Biochemist: The target is a DUF4276 family protein from Verrucomicrobiota, possibly just one domain of it, and the binder is a nanobody.

Target sequence: MQDLLLVVPDKNTHFALRGALARPEALGTRTITHRFDVHPHRDSGVRITGAAMANLQRAQFSHALLIFDHEGCGDEGKTPGELEAELEGKLRPVWDDAGRVVVIHPEVDVWLWGGDNTLAEVLRWPLSQGIRPWLTEREWKFDERGKPRRPKEAFEKLREVHGIPRSSSLYEEIASRLSLRRCADASFQRLREILCDWFPPA

Starting nanobody: QVQLVESGGGLVRPGGSLRLSCAASGSDSIPNFMGWYRQAPGKQRELVARIGSFGYTRYADSVKGRFTISRDNAKNAVYLQMNSLKPEDTAVYYCNAKSFDAGYQNYWGQGTQVTVSS

Predicted starting complex, target first:
């Protein structure tokens, strides 16, 4: 029996989480044995059938986690917390308290914006002007946490400056280097709390 | 160092209610988890309820639906509303705070007695 089943909407989310899970001391957990199941219908698929997909595998895992982006989930009128509670209700008959849901607002790319130098390093940012001022000059909007309101598009723009191809491995590399403790995103810190509760250090 | 100060314990009849409070002082940062454990005579200390700084909650099965944990991050305080109390809830209740931002740290209060008796 493995520790954790993760049902995820796409390869980018898979690779970001793989990068973070490779760092148990930074998460505040023990090493977590795990498997990723990528839902064939992305965020809306995880919302609609992800619980059923996880429930079928109860015998193989002690815990299950459904993760999807709020944007594109097909029920964006509900808050992340409302969606989490609703889907956790579908997990509870099978998983009890060992099944949880994390909805990322707006999307997983928000996690990449950790507020440290990691993005500049991984992208080999070529300009002497830092990333944040460079985006500000180009009228990109930021939220109250200092993250771009359109984090995926902002990330794509940075890659274009240096001609860096789209790759899920960038998500993994960034997540493997970020200060996970200092990530200001509530969904990421909720994820950390869940994992630390389930899999505390020995 | 972090110091935890509990209050609100006491004697109550079955079906009654109590509210436990705990404040953390001496910390430069908010603990990742705050919560309550209890220990009855001859038994191991067990989790009652725990709440994270981002709202994640966990309850022991024996208290679900009767107890509610809440937290005030600005005051660094945690509260346990205990309703429909039963004799088996009789124990010493310990406040607990955990942090994992600078290594794993685990702090305990001195405990407060809760007695549920006719």
């Amino acid at each position: 029996m493995q520790d954790l089943l993760l049902v995820v909407p796409d390869k980018n989310t898979h690779f970001a989480l793989r990068g973070a899970l490779a760092r148990p001391e930074a998460l505040g957990t023990r090493t977590i044995t795990h498997r990723f199941d990528v839902h064939p219908h992305r965020d809306s698929g995880v919302r609609i059938t992800g619980a059923a997909m996880a429930n079928l595998q109860r015998a193989q895992f002690s815990h299950a986690l459904l993760i999807f982006d709020h944007e594109g989930c097909g029920d964006e009128g509900k808050t992340p917390g409302e969606l989490e509670a609703e889907l956790e209700g579908k997990l509870r008959p099978v998983w009890d308290d060992a099944g949880r849901v994390v909805v990322i607002h707006p999307e997983v790319d928000v996690w990449l914006w950790g507020g440290d130098n990691t993005l500049a390093e991984v992208l080999r940012w070529p300009l002497s002007q830092g990333i944040r001022p460079w985006l500000t000059e180009r009228e990109w909007k930021f939220d109250e946490r200092g993250k771009p309101r359109r984090p995926k598009e902002a990330f794509e723009k940075l890659r274009e400056v240096h001609g860096i191809p789209r790759s899920s491995s960038l998500y993994e590399e960034i997540a493997s280097r970020l200060s996970l403790r200092r990530c200001a995103d509530a969904s990421f810190q909720r994820l950390r709390e869940i994992l630390c509760d389930w899999f505390p250090p020995a | 160092q972090v110091q935890l100060v509990e209050s609100g314990g006491g004697l109550v009849r079955p079906g009654g209610s109590l509210r436990l409070s705990c404040a953390a002082s001496g910390s430069d940062s908010i603990p990742n988890f705050m919560g309550w454990y209890r220990q009855a005579p001859g038994k191991q200390r067990e989790l009652v309820a725990r709440i994270g700084s981002f709202g994640y909650t966990r309850y022991a099965d024996s208290v679900k639906g009767r107890f509610t944990i809440s937290r005030d991050n600005a005051k660094n305080a945690v509260y346990l509303q205990m309703n429909s109390l039963k004799p088996e809830d009789t124990a010493v209740y310990y406040c607990n705070a955990k942090s994992f931002d600078a290594g794993y740290q685990n702090y305990w209060g001195q405990g407060t007695q809760v007695t549920v008796s006719s």

Where is the site?

Structural biologist: Mainly on a helical stretch from A186 to D197, with strand residue R100 and loop residues such as D96, D97, R181 and P201 around it. Nanobody numbering is sequential along the chain. All structures and outcomes here are computed, and no experiment supports them.

Biochemist: Each variant is compared with the best design so far, the parent. What does F100A do in the nanobody's CDR3?

Structural biologist: F100 rests against the target's C196. The change is predicted to destabilize the complex, and no reliable pose emerges. Alanine is probably too short to cover that spot.

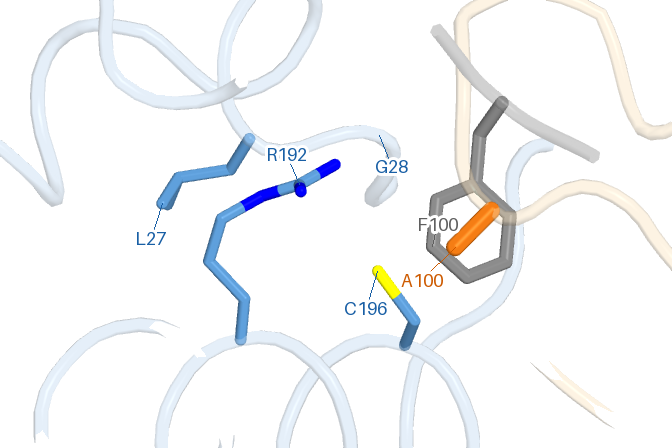
F100A beside target L27, G28, R192 and C196, with the old side chain gray, the new one orange and target residues blue. In every panel, a dashed line is a polar contact in that particular model; the text follows the consensus of the predictions, so the two can differ.

Biochemist: And F33W/R58H?

Structural biologist: F33, in CDR1, lies against target E193, while R58, in CDR2, forms a salt bridge with D197. The variant comes out far behind in the prediction, without a trustworthy pose. Tryptophan may crowd the helix and histidine may forfeit the charge pair, but the effects can't be separated.

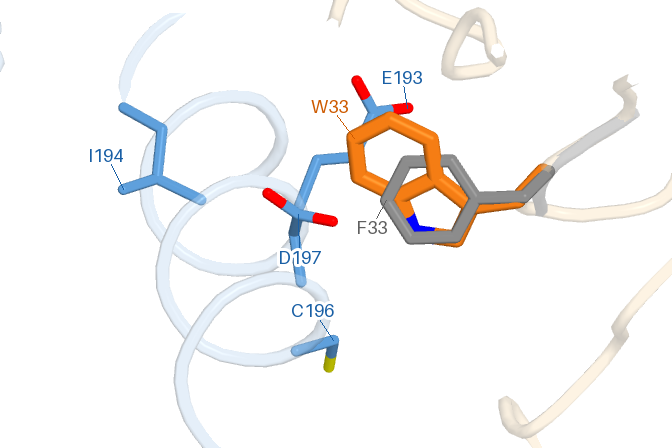
F33W overlaid on the parent's pose, near target E193, I194, C196 and D197.

Biochemist: What about F33V/G52R/G55S?

Structural biologist: Like F33, both CDR2 glycines meet target E193, though they only graze it. Together the changes are predicted to destabilize the complex greatly, and the docking is uncertain. There may be no room for arginine, though any of the three could be responsible.

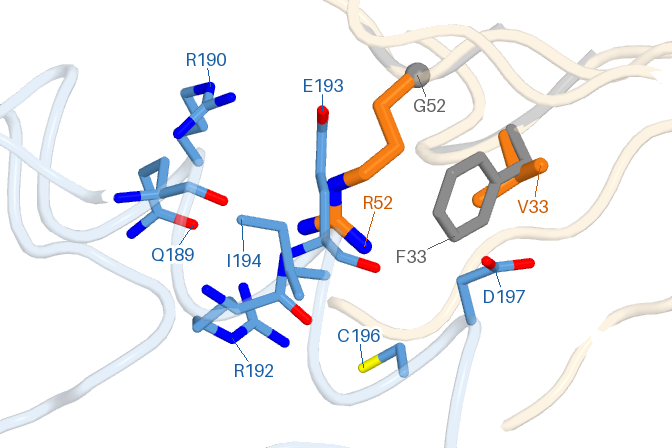
G52R and F33V overlaid on the parent's pose, along the target helix around E193.

Biochemist: How does F54D fare?

Structural biologist: F54, in CDR2, covers target A186, Q189 and E193, and has a backbone hydrogen bond to E193. Aspartate falls far behind in the prediction, with no convincing placement. It likely sacrifices packing while bringing negative charge close to E193.

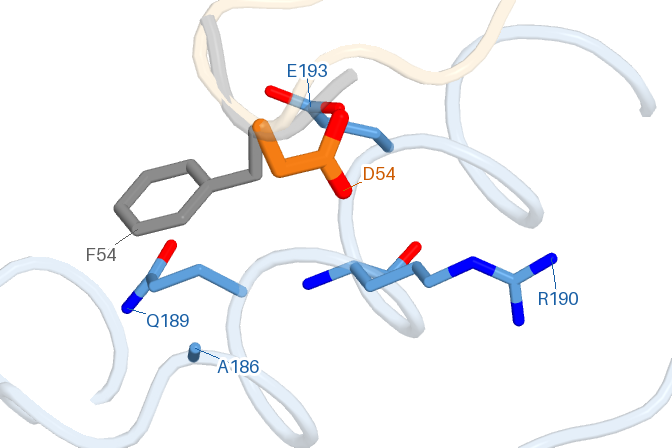
F54D overlaid on the parent's pose, near target A186, Q189, R190 and E193.

Biochemist: What happens with F33L/Y56F/F100L?

Structural biologist: F33 and F100 touch target E193 and C196, respectively. Y56, in CDR2, lies against R100, E193, I194 and D197, and hydrogen-bonds to D197. This combination is predicted to stabilize the complex and becomes the parent.

L33 reaches both E193 and C196, and L100 adds packing and a backbone hydrogen bond with R192. F56 stays against R100, I194 and D197 without the hydroxyl's bond, while the nanobody's S53 loses a hydrogen bond to E193. Flexible leucines may fit the helix better than rigid rings, though no change is tested alone.

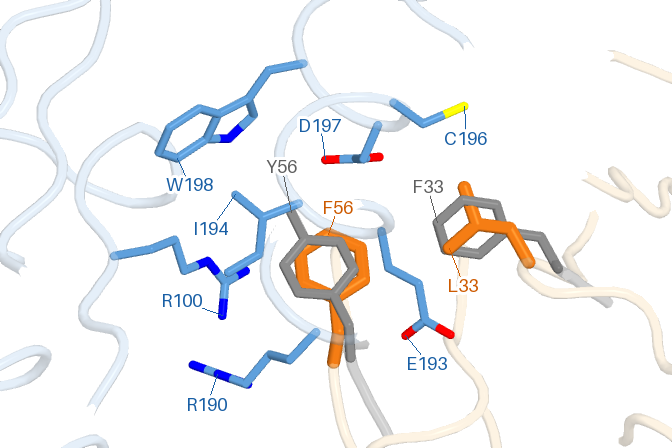
Y56F and F33L with target residues including R100, E193, I194, C196 and D197.

Biochemist: And P31M, in CDR1?

Structural biologist: P31 has no lasting contact with the target. The variant comes out ahead in the prediction and is carried forward. M31 has no lasting contact either, but neighboring N32 now packs against and hydrogen-bonds to target E193. S53 regains its bond to E193, while F54 loses its backbone one. Removing proline may let the loop settle differently.

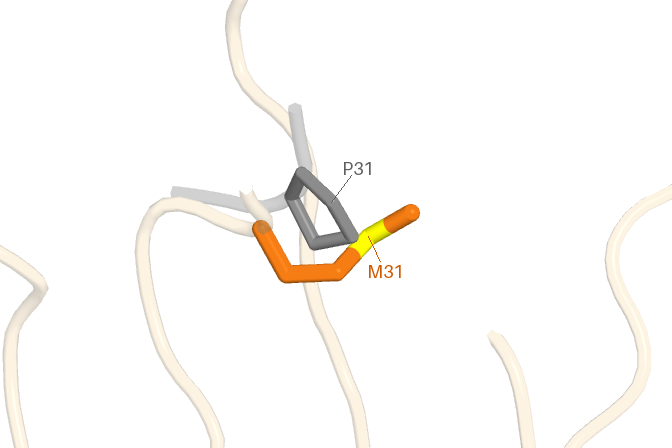
P31M, with no target residue near enough to be drawn.

Biochemist: What does Y104P do?

Structural biologist: Y104, in CDR3, leans on target C196 and P201. Proline is predicted to destabilize the complex. It makes no steady contact, and L33 slips off D197. The aromatic ring probably supplies useful packing, and proline may also distort the loop.

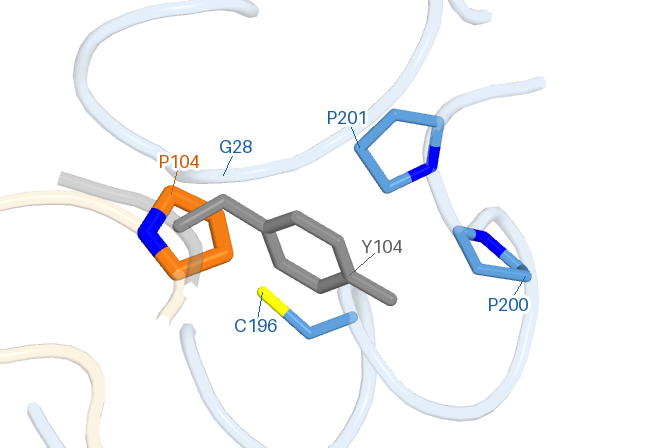
Y104P near target G28, C196, P200 and P201.

Biochemist: What about F56Y/L100G/D101I?

Structural biologist: F56 sits against target R100, E193, I194 and D197. L100 covers R192 and C196, and D101 has a backbone hydrogen bond to R181. The prediction puts this variant far behind, with no dependable pose. Losing the side chain at nanobody position 100 echoes F100A, but the other changes may contribute.

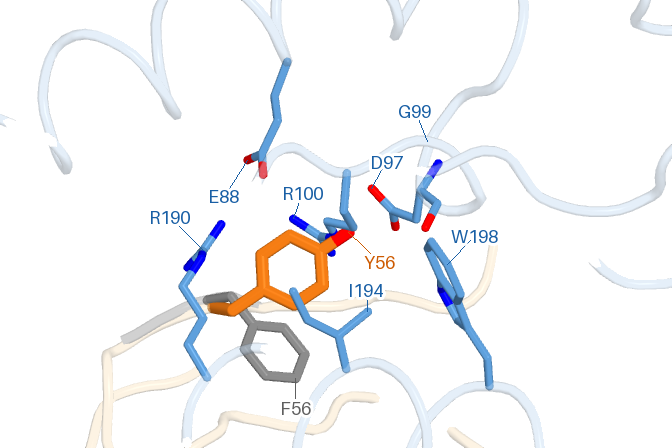
F56Y overlaid on the parent's pose, near target residues including R100, R190, I194 and W198.

Biochemist: And K98V/A102E, both in CDR3?

Structural biologist: K98 only brushes target C196, and A102 only brushes R181. The pair is predicted to stabilize the complex, so it joins the parent. Neither new residue makes a steady contact in this model, although Y104 gains packing on P200. The contacts don't clearly explain the gain.

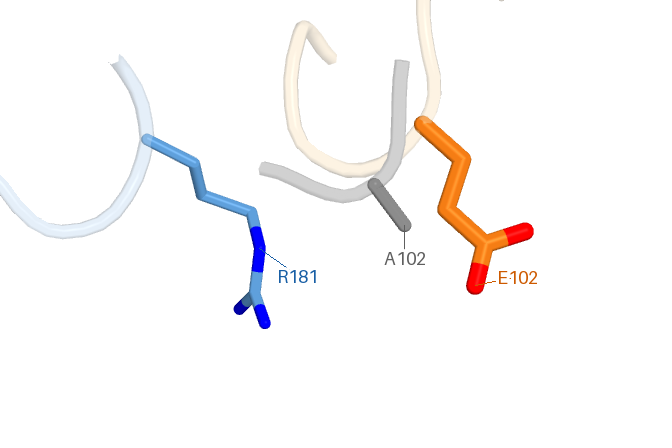
A102E near target R181.

Biochemist: How about F54L/Q105E?

Structural biologist: F54 now spans target A186, Q189, R190 and E193, while Q105, in CDR3, has no steady partner. This one comes out ahead in the prediction, and both changes are kept. L54 holds A186, Q189 and R190 but leaves E193, and S53 gains a hydrogen bond to Q189. E105 stays unpaired. Leucine may give S53 room, though the added charge could also matter.

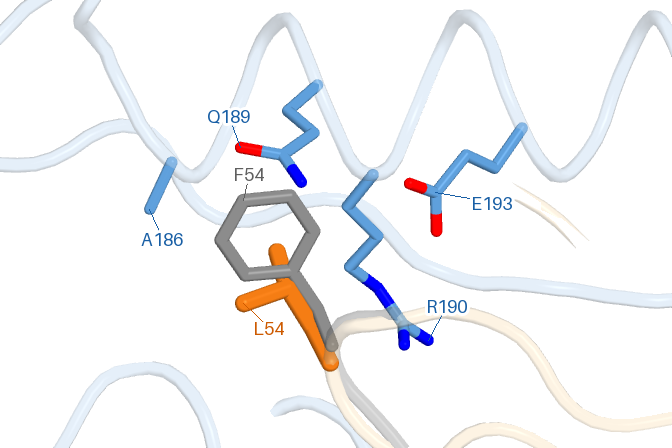
F54L against target A186, Q189, R190 and E193.

Biochemist: What does L54Y/L100I/E102A give?

Structural biologist: L54 covers target A186, Q189 and R190, and L100 covers R192 and C196. In this parent, E102 forms a salt bridge with R181. The changes are predicted to destabilize the complex. Y54 adds packing and a backbone bond with E193, and I100 keeps leucine's contacts. But the R181 bridge and the bond from S53 to Q189 both disappear, and either loss could account for the result.

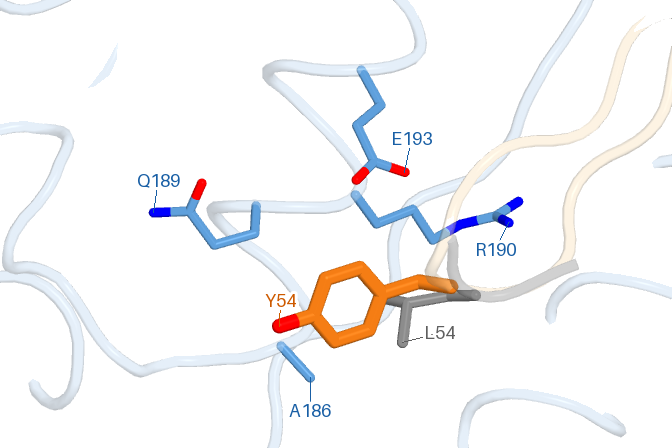
L54Y against target A186, Q189, R190 and E193.

Biochemist: And G52S/S53T/L54F?

Structural biologist: G52 skims target E193, S53 hydrogen-bonds to Q189 and E193, and L54 sits on its helical patch. The variant lands behind the parent in the prediction. All three new residues press on E193, and R58 gains a bond to the backbone of D197. However, the Q189 bond goes, L33 leaves E193, and framework K64 loses its salt bridge to D97. Extra bulk may shift the nanobody.

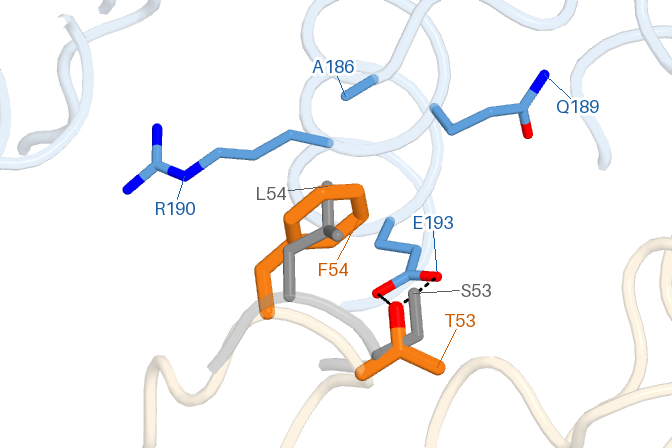
L54F and S53T beside target A186, Q189, R190 and E193.

Biochemist: What about the isomer swaps L33I/L54I?

Structural biologist: L33 touches target E193, C196 and D197, and L54 touches A186, Q189 and R190. The swaps are predicted to destabilize the complex. I33 keeps the same partners, but I54 packs only against R190. It gains a backbone bond to E193, while S53 loses Q189. Branching next to the backbone may suit position 54 poorly.

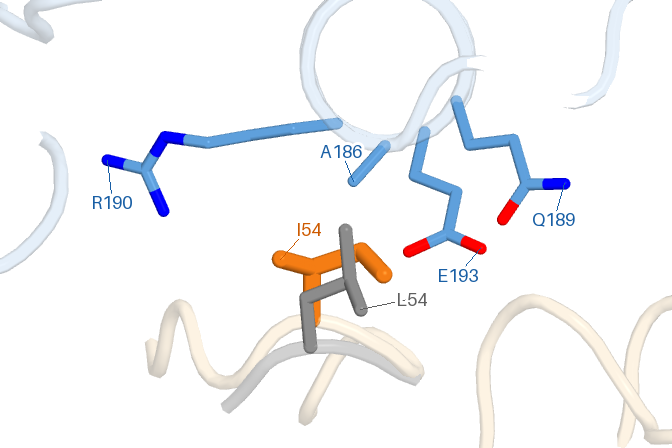
L54I near target A186, Q189, R190 and E193.

Biochemist: How does G52A/L54E/G103E do?

Structural biologist: L54 again starts on its patch. G52 grazes target E193, and G103, in CDR3, grazes E25, G28 and R192. The variant comes out far behind in the prediction. A52 and E103 make only glancing contact. E54 pairs with R190 but sits near the like-charged E193, and S53 loses its Q189 bond and its backbone bond to E193. L33 also leaves E193. Repulsion plausibly contributes, as with F54D.

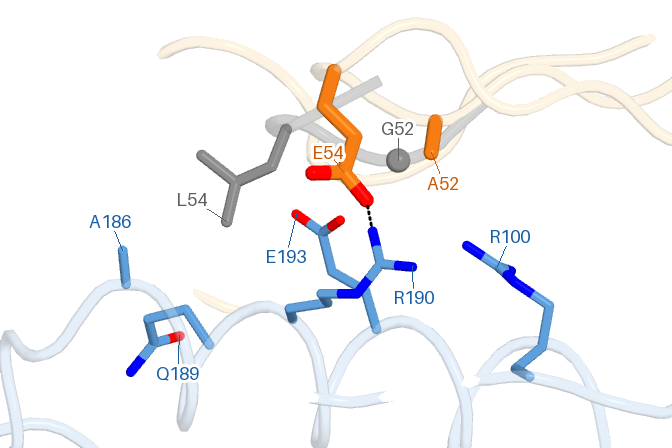
L54E and G52A near target R100, A186, Q189, R190 and E193.

Biochemist: And L54F/L100I/E102S?

Structural biologist: L54 and L100 pack along the target helix, and E102 pairs with R181. This set is predicted to destabilize the complex. F54 and I100 both add contact with E193, yet the R181 bridge and the bond from S53 to Q189 are lost. Those polar links may be worth more than the added packing.

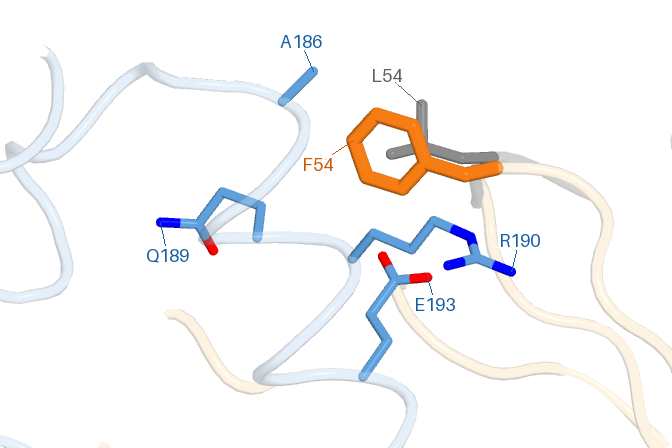
L54F against target A186, Q189, R190 and E193.

Biochemist: Which design is best overall?

Structural biologist: The one carrying P31M/F33L/F54L/Y56F/K98V/F100L/A102E/Q105E. It comes out far ahead of the start in the prediction, with a confidently modelled interface.

Final nanobody: QVQLVESGGGLVRPGGSLRLSCAASGSDSIMNLMGWYRQAPGKQRELVARIGSLGFTRYADSVKGRFTISRDNAKNAVYLQMNSLKPEDTAVYYCNAVSLDEGYENYWGQGTQVTVSS

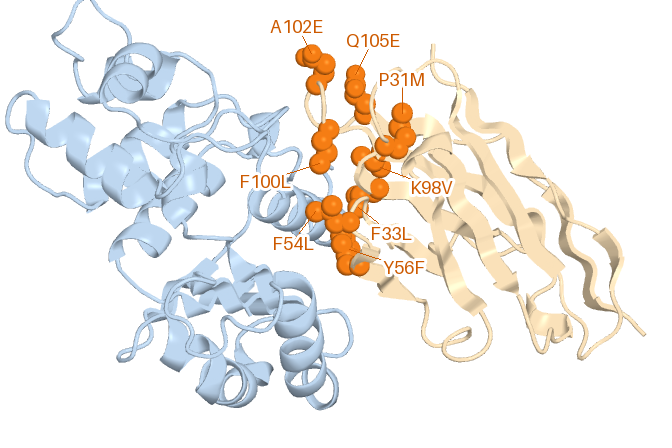
The final complex, with the target pale blue, the nanobody pale orange and side chains differing from the start as orange spheres.

Biochemist: So what does this target want from a binder?

Structural biologist: The predictions favor hydrophobic packing along the helix, with leucines at nanobody positions 33, 54 and 100, phenylalanine at 56 against target I194, and tyrosine at 104 against C196, P200 and P201. They favor small polar residues alongside: N32 bonding to target E193, and S53 to both E193 and Q189. Complementary charges complete the modelled interface, with R50 and R58 on target D197, K64 on D96 and D97, and E102 on R181.

The predictions disfavor acids at nanobody position 54, very small residues at 100 and proline at 104. Enlarging G52 also looks unfavorable, though it is only tried alongside other changes.